Tuning a Minibinder Against a DUF5082 Domain-Containing Protein

The surface that this binder covers runs along the helices of a DUF5082 domain-containing protein and onto a loop, mixing aromatic and aliphatic side chains with polar and charged ones. The binder is a 73-residue minibinder made of two helices.

Target sequence: MRSIEDIQTEIDALWEKIGRAEDLKAIFIDSRGRIVKKRDMVKTDAYDPFNAYDITRASKWRGDRENKAADMKRTISEHTKNAQKQAASTISELDAAIEKLDELIEKWKERIEHLEAEKDEIESMQESGNQEAG

Starting binder sequence: DDEELLKLLKKLKKLNKEIIEETKKLIDEIKGLGFGKDMVKMVKLYEKENEYLEEMEDFVKKQIKKEKKEKKK

In silico complex, binder last:
Amino acid sequence: MRSIEDIQTEIDALWEKIGRAEDLKAIFIDSRGRIVKKRDMVKTDAYDPFNAYDITRASKWRGDRENKAADMKRTISEHTKNAQKQAASTISELDAAIEKLDELIEKWKERIEHLEAEKDEIESMQESGNQEAG
Amino acid sequence: DDEELLKLLKKLKKLNKEIIEETKKLIDEIKGLGFGKDMVKMVKLYEKENEYLEEMEDFVKKQIKKEKKEKKK
């Protein structure tokens, strides 16, 4: 039979784990929000206007200079699109981490609930013994 | 015009730097947790994109200078 002090020590350790997981979860949620906002700004405020820019109609470049600029634009557009796709993967990675932290917190809270009930049972047995002695 | 294209290149580079900085902050906060491989890959892709943007920015700047000299004879 475990002592009340041993049970309480485990309860305290679990609350400490929950606290650290909640702190990390808050970091993930906050960072996720800022990364989503910046990814959307890159797309809307810069990439879409850049991708729509028509070098052949908006510039006075001809021949090799026009061809080189078109190649550079194509390269940039493709690499920006790939970077934006990787940002979506990063957001999914954060979402999975947040979900895992939620699962751990719930598991530890359920363990605490069980341990509190065990402690109450032991206290009840000690109270009955004290009444018989008294 | 060529000045408008230069402005677009500079804006894209600036916003890319901002998302890089946000993502690096997160990488630093979580280092040692065995997490963040996609974040590192993301940063590298945006950094590479900015290298291409600098090349095109330099190209456009040179074309603007040539156009100004041709007009002034």
């Amino acid at each position: 039979m475990r002592s009340i002090e041993d049970i309480q020590t485990e309860i305290d350790a679990l609350w400490e784990k929950i606290g650290r997981a909640e702190d990390l979860k808050a970091i993930f949620i906050d960072s996720r929000g800022r990364i989503v906002k910046k990814r959307d700004m890159v797309k809307t405020d810069a990439y879409d206007p850049f991708n729509a820019y028509d070098i052949t109609r908006a510039s006075k470049w001809r021949g090799d200079r026009e061809n080189k600029a078109a190649d550079m634009k194509r390269t940039i557009s493709e690499h920006t699109k790939n970077a934006q796709k990787q940002a979506a993967s990063t957001i999914s990675e954060l979402d999975a981490a947040i979900e895992k932290l939620d699962e751990l917190i719930e598991k530890w809270k359920e363990r605490i609930e069980h341990l509190e009930a065990e402690k109450d049972e032991i206290e009840s047995m000690q109270e009955s013994g004290n009444q018989e002695a008294g | 015009d060529d000045e408008e294209l230069l402005k677009l290149l500079k804006k894209l580079k600036k916003l890319n730097k901002e998302i890089i900085e946000e993502t690096k902050k997160l990488i630093d906060e979580i280092k040692g947790l065995g997490f963040g491989k996609d974040m590192v890959k993301m940063v590298k892709l945006y950094e590479k994109e900015n290298e291409y943007l600098e090349e095109m920015e330099d190209f456009v700047k040179k074309q603007i200078k040539k156009e100004k000299k041709e007009k002034k004879k």

All structures here are computed, and each change in binding is a model's estimate of the interface rather than a measurement. Every variant carries substitutions in the binder and is compared with the running best from which it is made, at first the starting design.

Here is the call for L33F with M42Q: predicted binding is flat. F33 keeps the contact with target L24 and adds L101 and L104, while Q42 stays beside target A87 and hydrogen bonds to T90. The added contacts bring no net benefit, and neither substitution is kept.

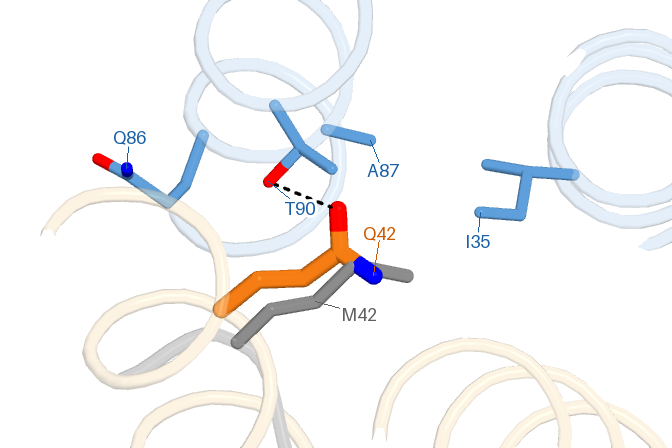
M42Q near target Q86, A87 and T90, with the old side chain gray, the new one orange and target residues blue. Each close-up shows one of several predicted models, with close polar atoms joined by dashes; the text counts only contacts that most of the models share.

For the L9R and E67W variant, the computed strength of binding shrinks sharply. L9 rests against target F50, which arginine hardly reaches. W67 lies against target K60, W61 and R65 but loses glutamate's hydrogen bond to W61. Either loss could contribute.

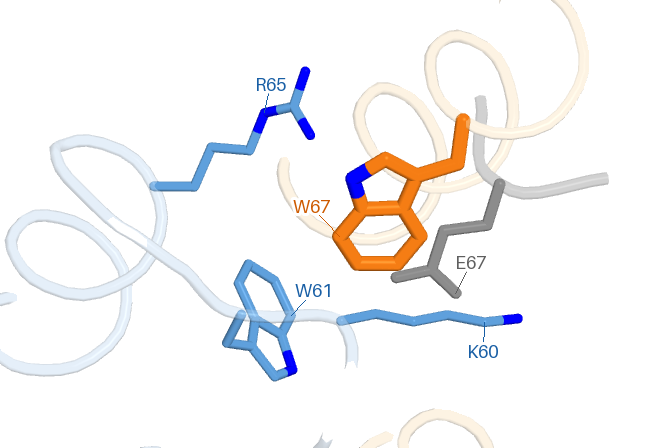
E67W beside target K60, W61 and R65.

The I19S and G36D variant is predicted to bind the target worse. I19 leans on target K38 and R39, whereas serine only grazes that helix. Position 36 has little contact before or after, so the lost nonpolar bulk at 19 is the likelier cause.

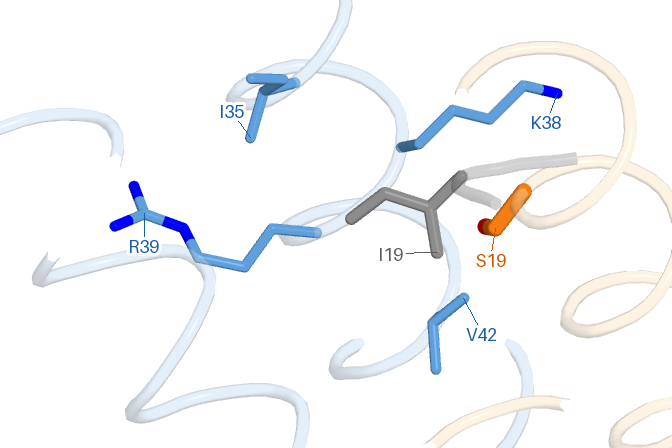
I19S near target K38, R39 and V42.

As a variant of the running best, M42L with L45K is a weaker predicted binder. Both positions keep their partners, with L42 adding target Q86 and K45 adding N82. These contacts do not explain the decline, though others slip, including that of binder M39 with target T90.

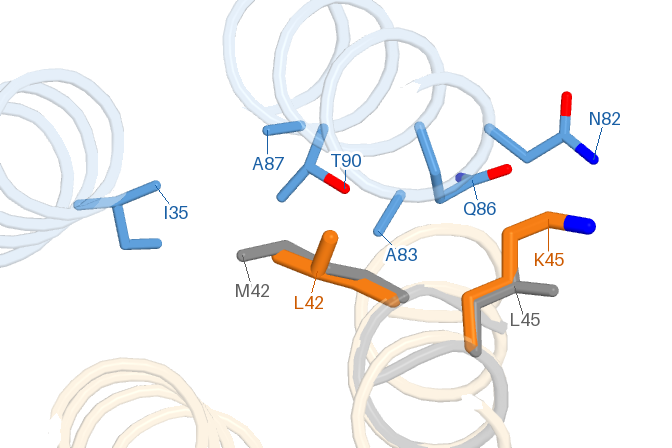
M42L and L45K facing target N82, A83, Q86, A87 and T90.

For L26T with M39L, the call is that modelled binding is flat. Threonine gives up target F28 and L94 but hydrogen bonds to S31, which may compensate. L39 holds target T90 and lets go of L94. The starting design remains the running best.

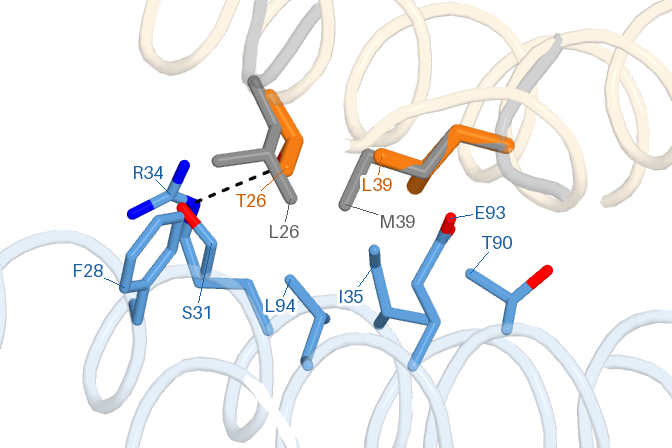
L26T and M39L among target F28, S31, T90 and L94.

With L26E and M42I, the predicted strength of binding falls steeply. E26 gains a hydrogen bond to target S31 and a salt bridge to R34 but leaves F28 and L94, while I42 trades target A87 for Q86. Since threonine loses the same hydrophobic partners in a tolerated variant, the cost may lie in placing a charge near them, or in the branched isoleucine.

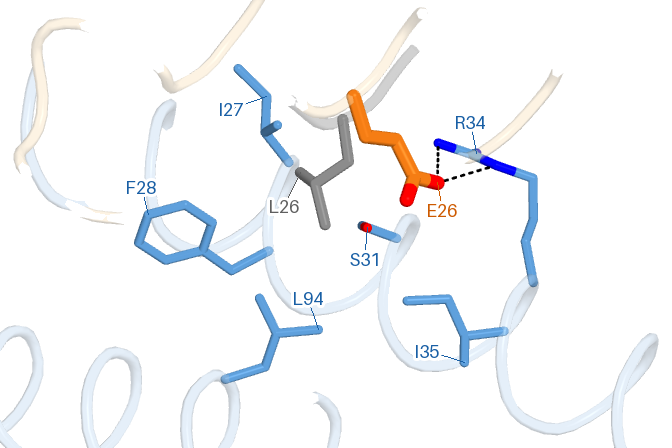
L26E near target F28, S31, R34 and L94.

The L33Q and L53M variant is expected to bind the target worse. Q33 still meets target L24, and M53 still meets target I76, so the partners alone give no explanation. A polar amide may simply suit that hydrophobic neighbor less well than leucine does.

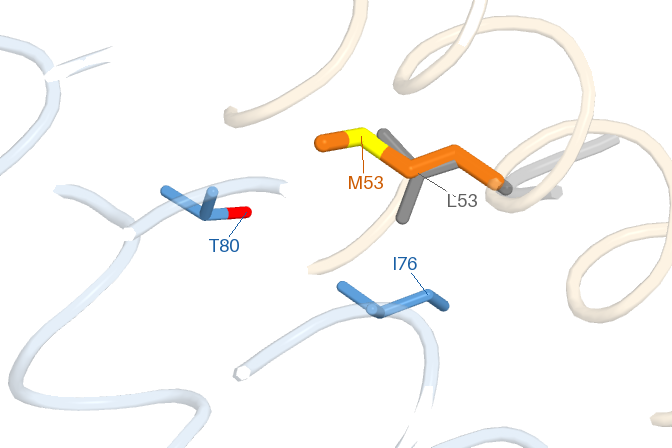
L53M beside target I76 and T80.

Relative to the running best, L12V with L33Q is a weaker binder in the model. Valine preserves the contact with target A46, while glutamine now only brushes target L24. Both variants containing L33Q decline, which casts suspicion on it without isolating it.

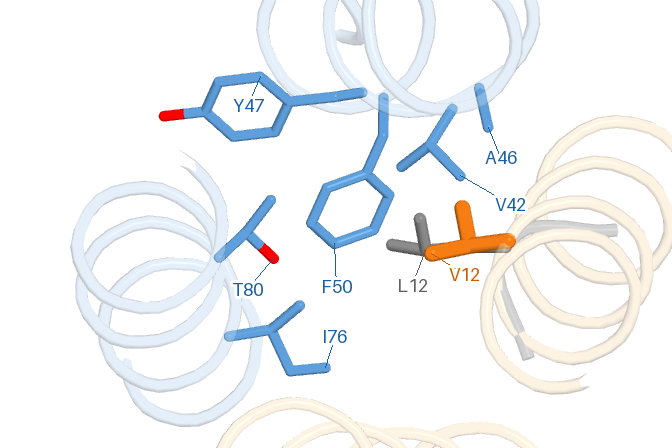
L12V near target V42, A46, Y47 and F50.

Here is the call for F35M, M39L and M56H together: predicted binding is down. M35 keeps target F28 but loses E93 and A97, L39 again loses target L94, and H56 no longer reaches target F50 or A69. Hydrophobic contact thins at several sites, so no single substitution can be blamed.

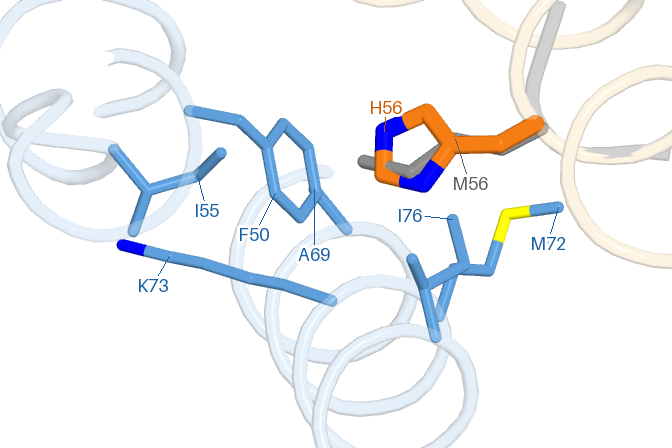
M56H among target F50, A69, M72, K73 and I76.

For the K11R, M42D and L45F variant, the computed strength of binding persists. R11 forms a salt bridge with target D45 in place of a hydrogen bond to its backbone. D42 exchanges methionine's nonpolar contacts for hydrogen bonds to target Q86 and T90, and F45 shifts from target Q86 toward H79 and N82. Position 42 again appears to accept polarity, but nothing is carried forward.

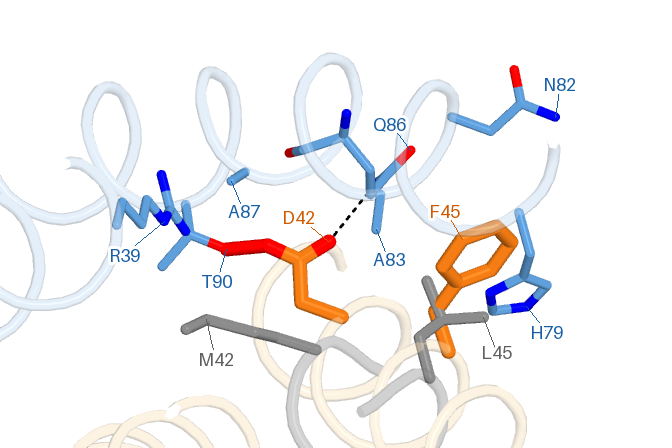
M42D and L45F facing target H79, N82, A83, Q86 and T90.

The E4L and I19A variant binds the target worse in the prediction. Leucine lies against target Y53 as glutamate does, but alanine loses target R39 and scarcely reaches K38. As with serine, position 19 seems too short to cover the hydrocarbon stems of these charged residues.

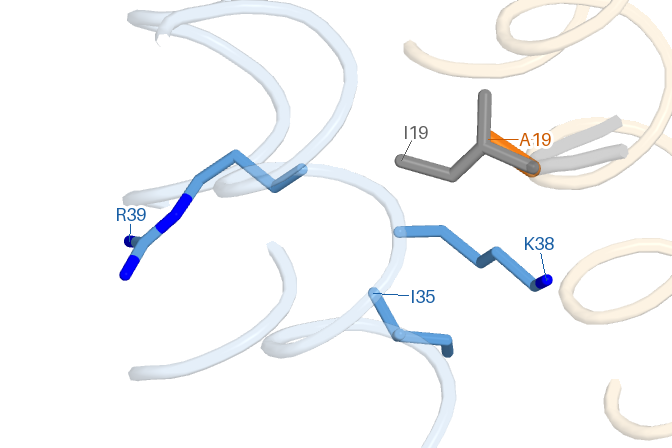
I19A near target I35, K38 and R39.

As a variant of the running best, L45K with M56F is a stronger predicted binder. F56 occupies methionine's pocket among target F50, A69, M72, K73 and I76, and K45 again adds target N82. Because L45K also appears in a weaker variant, fuller filling of the pocket by a rigid aromatic ring is a plausible explanation, though M56F is not tested alone. Both substitutions enter the new running best.

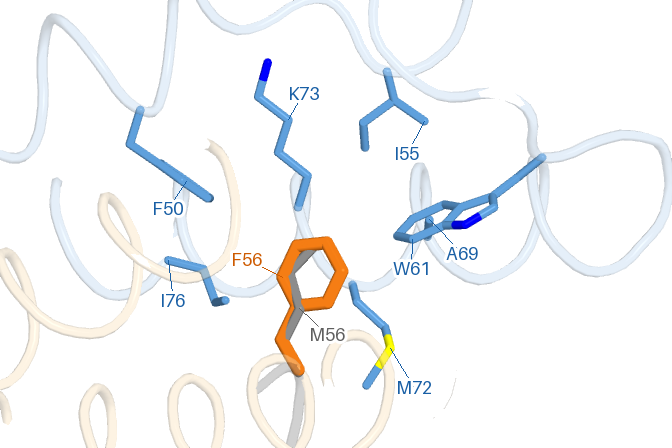
M56F among target F50, A69, M72, K73 and I76.

The call for E29L, K41S and Y52L is that computed binding is flat. L29 settles against target L24 and F28, where glutamate makes little contact, and S41 adds a hydrogen bond to target Q86. L52 retains target H79 but loses T75. Gains and losses may cancel, and the running best stands.

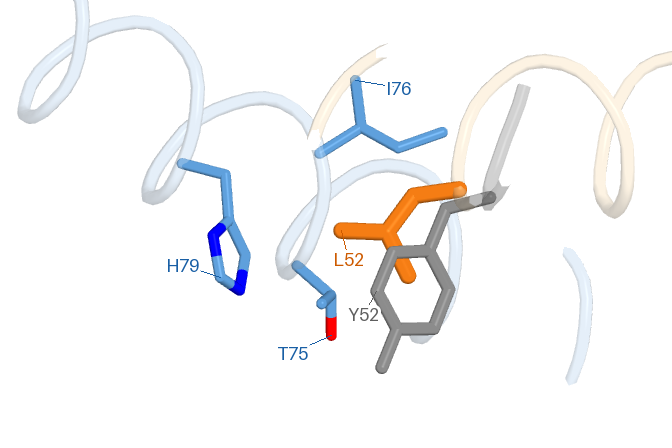
Y52L beside target T75, I76 and H79.

For the E49R and F59L variant, the expected strength of binding shrinks. Arginine reproduces glutamate's contacts with target H79 and T80, hydrogen bond included. Leucine stays against target W61, R65, K68 and A69 but falls short of M72. The missing ring may matter, as may the reversed charge at 49.

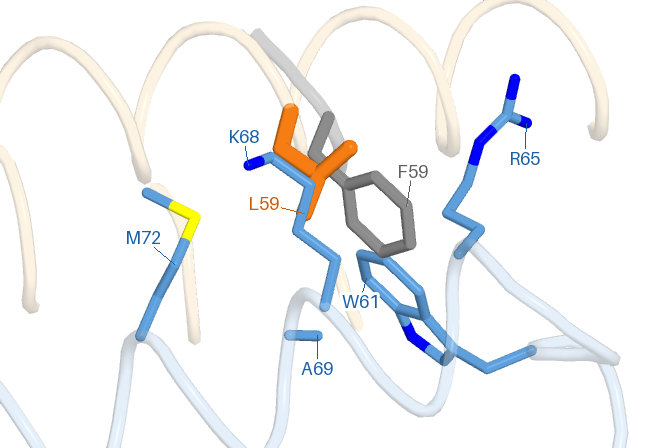
F59L among target W61, R65, K68, A69 and M72.

The K45G and Q63V variant is predicted to bind the target less well. Glycine surrenders nearly all of lysine's contact with target N82, A83 and Q86. Valine lies against target K60, W61 and R65 but cannot make glutamine's hydrogen bond to R65. Both losses are plausible causes.

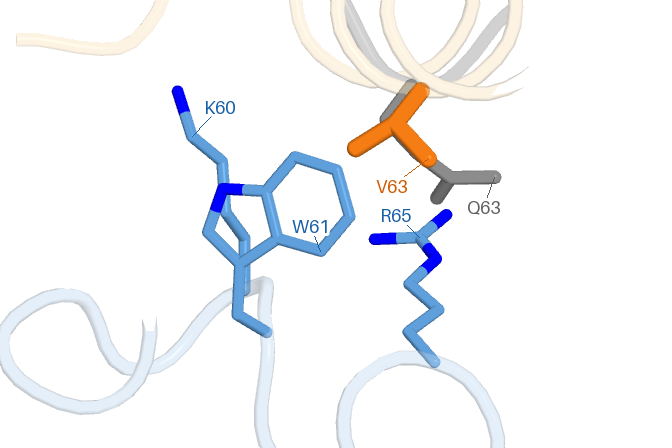
Q63V beside target K60, W61 and R65.

Set against the running best, L26F with Q63A is a weaker modelled binder. F26 keeps leucine's partners and adds target I27, while A63 touches target W61 without bonding to R65. That bond is missing from both weakened variants at position 63, suggesting that it matters, although the bulkier F26 could also contribute.

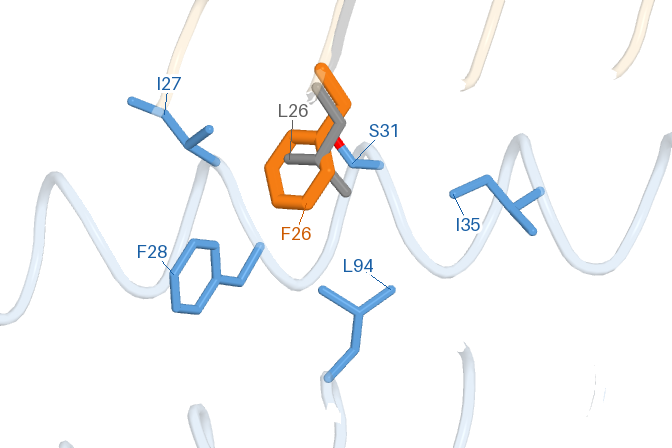
L26F near target I27, F28, S31 and L94.

Here is the call for K11E, E29L and E55D: predicted binding is level. E11 largely loses lysine's contact with target D45, L29 again gains target L24 and F28, and position 55 remains at the fringe of target M72. The extra hydrophobic contact yields no net advance, and none of these substitutions is kept.

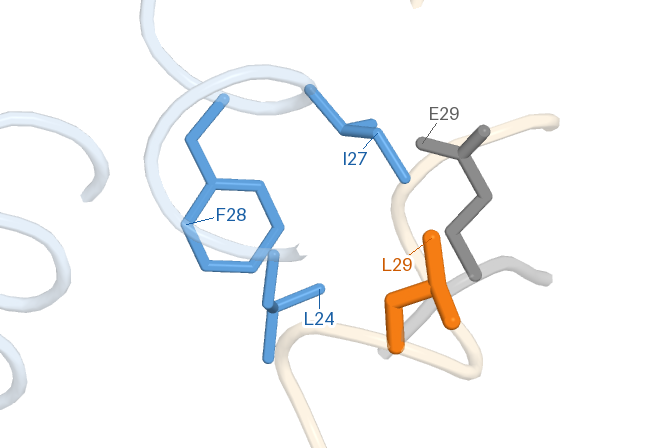
E29L near target L24, I27 and F28, with the old binder laid onto the new pose.

For the D2T, D38Q and M42G variant, the predicted strength of binding grows. T2 loses aspartate's hydrogen bond to target W61, and G42 gives up most contact with target Q86, A87 and T90. Q38 removes a negative charge beside target E93, gaining a backbone hydrogen bond to it and a side-chain bond to Q86. Relief of repulsion, perhaps with room freed by glycine, may let this end of the helix sit closer, but the effects cannot be separated. This variant becomes the running best.

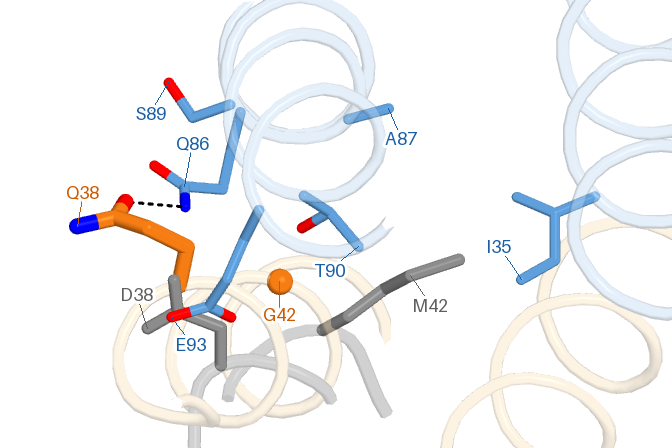
D38Q and M42G facing target Q86, A87, S89, T90 and E93.

The best design overall carries D2T, D38Q, M42G, L45K and M56F. It is predicted to bind better than the start, and its interface is modelled with confidence.

Final binder sequence: DTEELLKLLKKLKKLNKEIIEETKKLIDEIKGLGFGKQMVKGVKKYEKENEYLEEFEDFVKKQIKKEKKEKKK

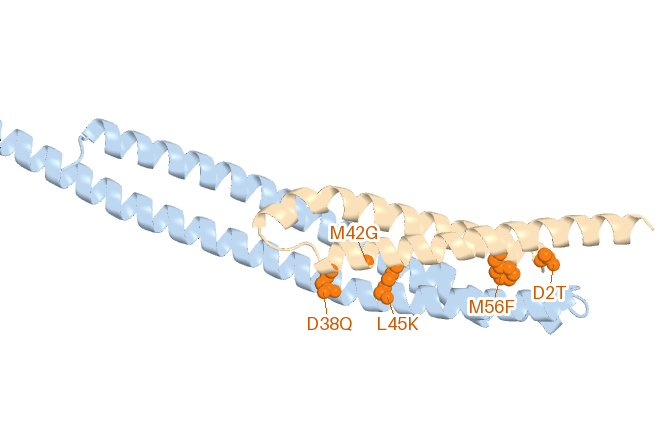
The final complex, with the target pale blue, the binder pale orange and side chains that differ from the start as orange spheres.

The predictions favor a binder that lays hydrophobic side chains along this target. On the first helix, L5 and L9 cover target F50, I19 meets target K38, and L26, I30 and L33 gather around target F28. On the second, phenylalanines at 56 and 59 suit the surface lined by target F50, W61, A69 and M72. Polar contacts complete the interface: binder E18 and E22 form salt bridges with target K38 and R34, and glutamine at 63 hydrogen bonds to target R65. Near target E93, the favored combination is neutral glutamine at 38 with glycine at 42, in a design whose backbone at 36 to 39 hydrogen bonds to that glutamate.

The predictions disfavor variants with small residues at 19, charges at 9 or 26, glutamine at 33, histidine at 56, leucine at 59, branched aliphatic residues at 42, or no hydrogen-bonding side chain at 63. Because the substitutions all come in groups, each of these preferences is an inference.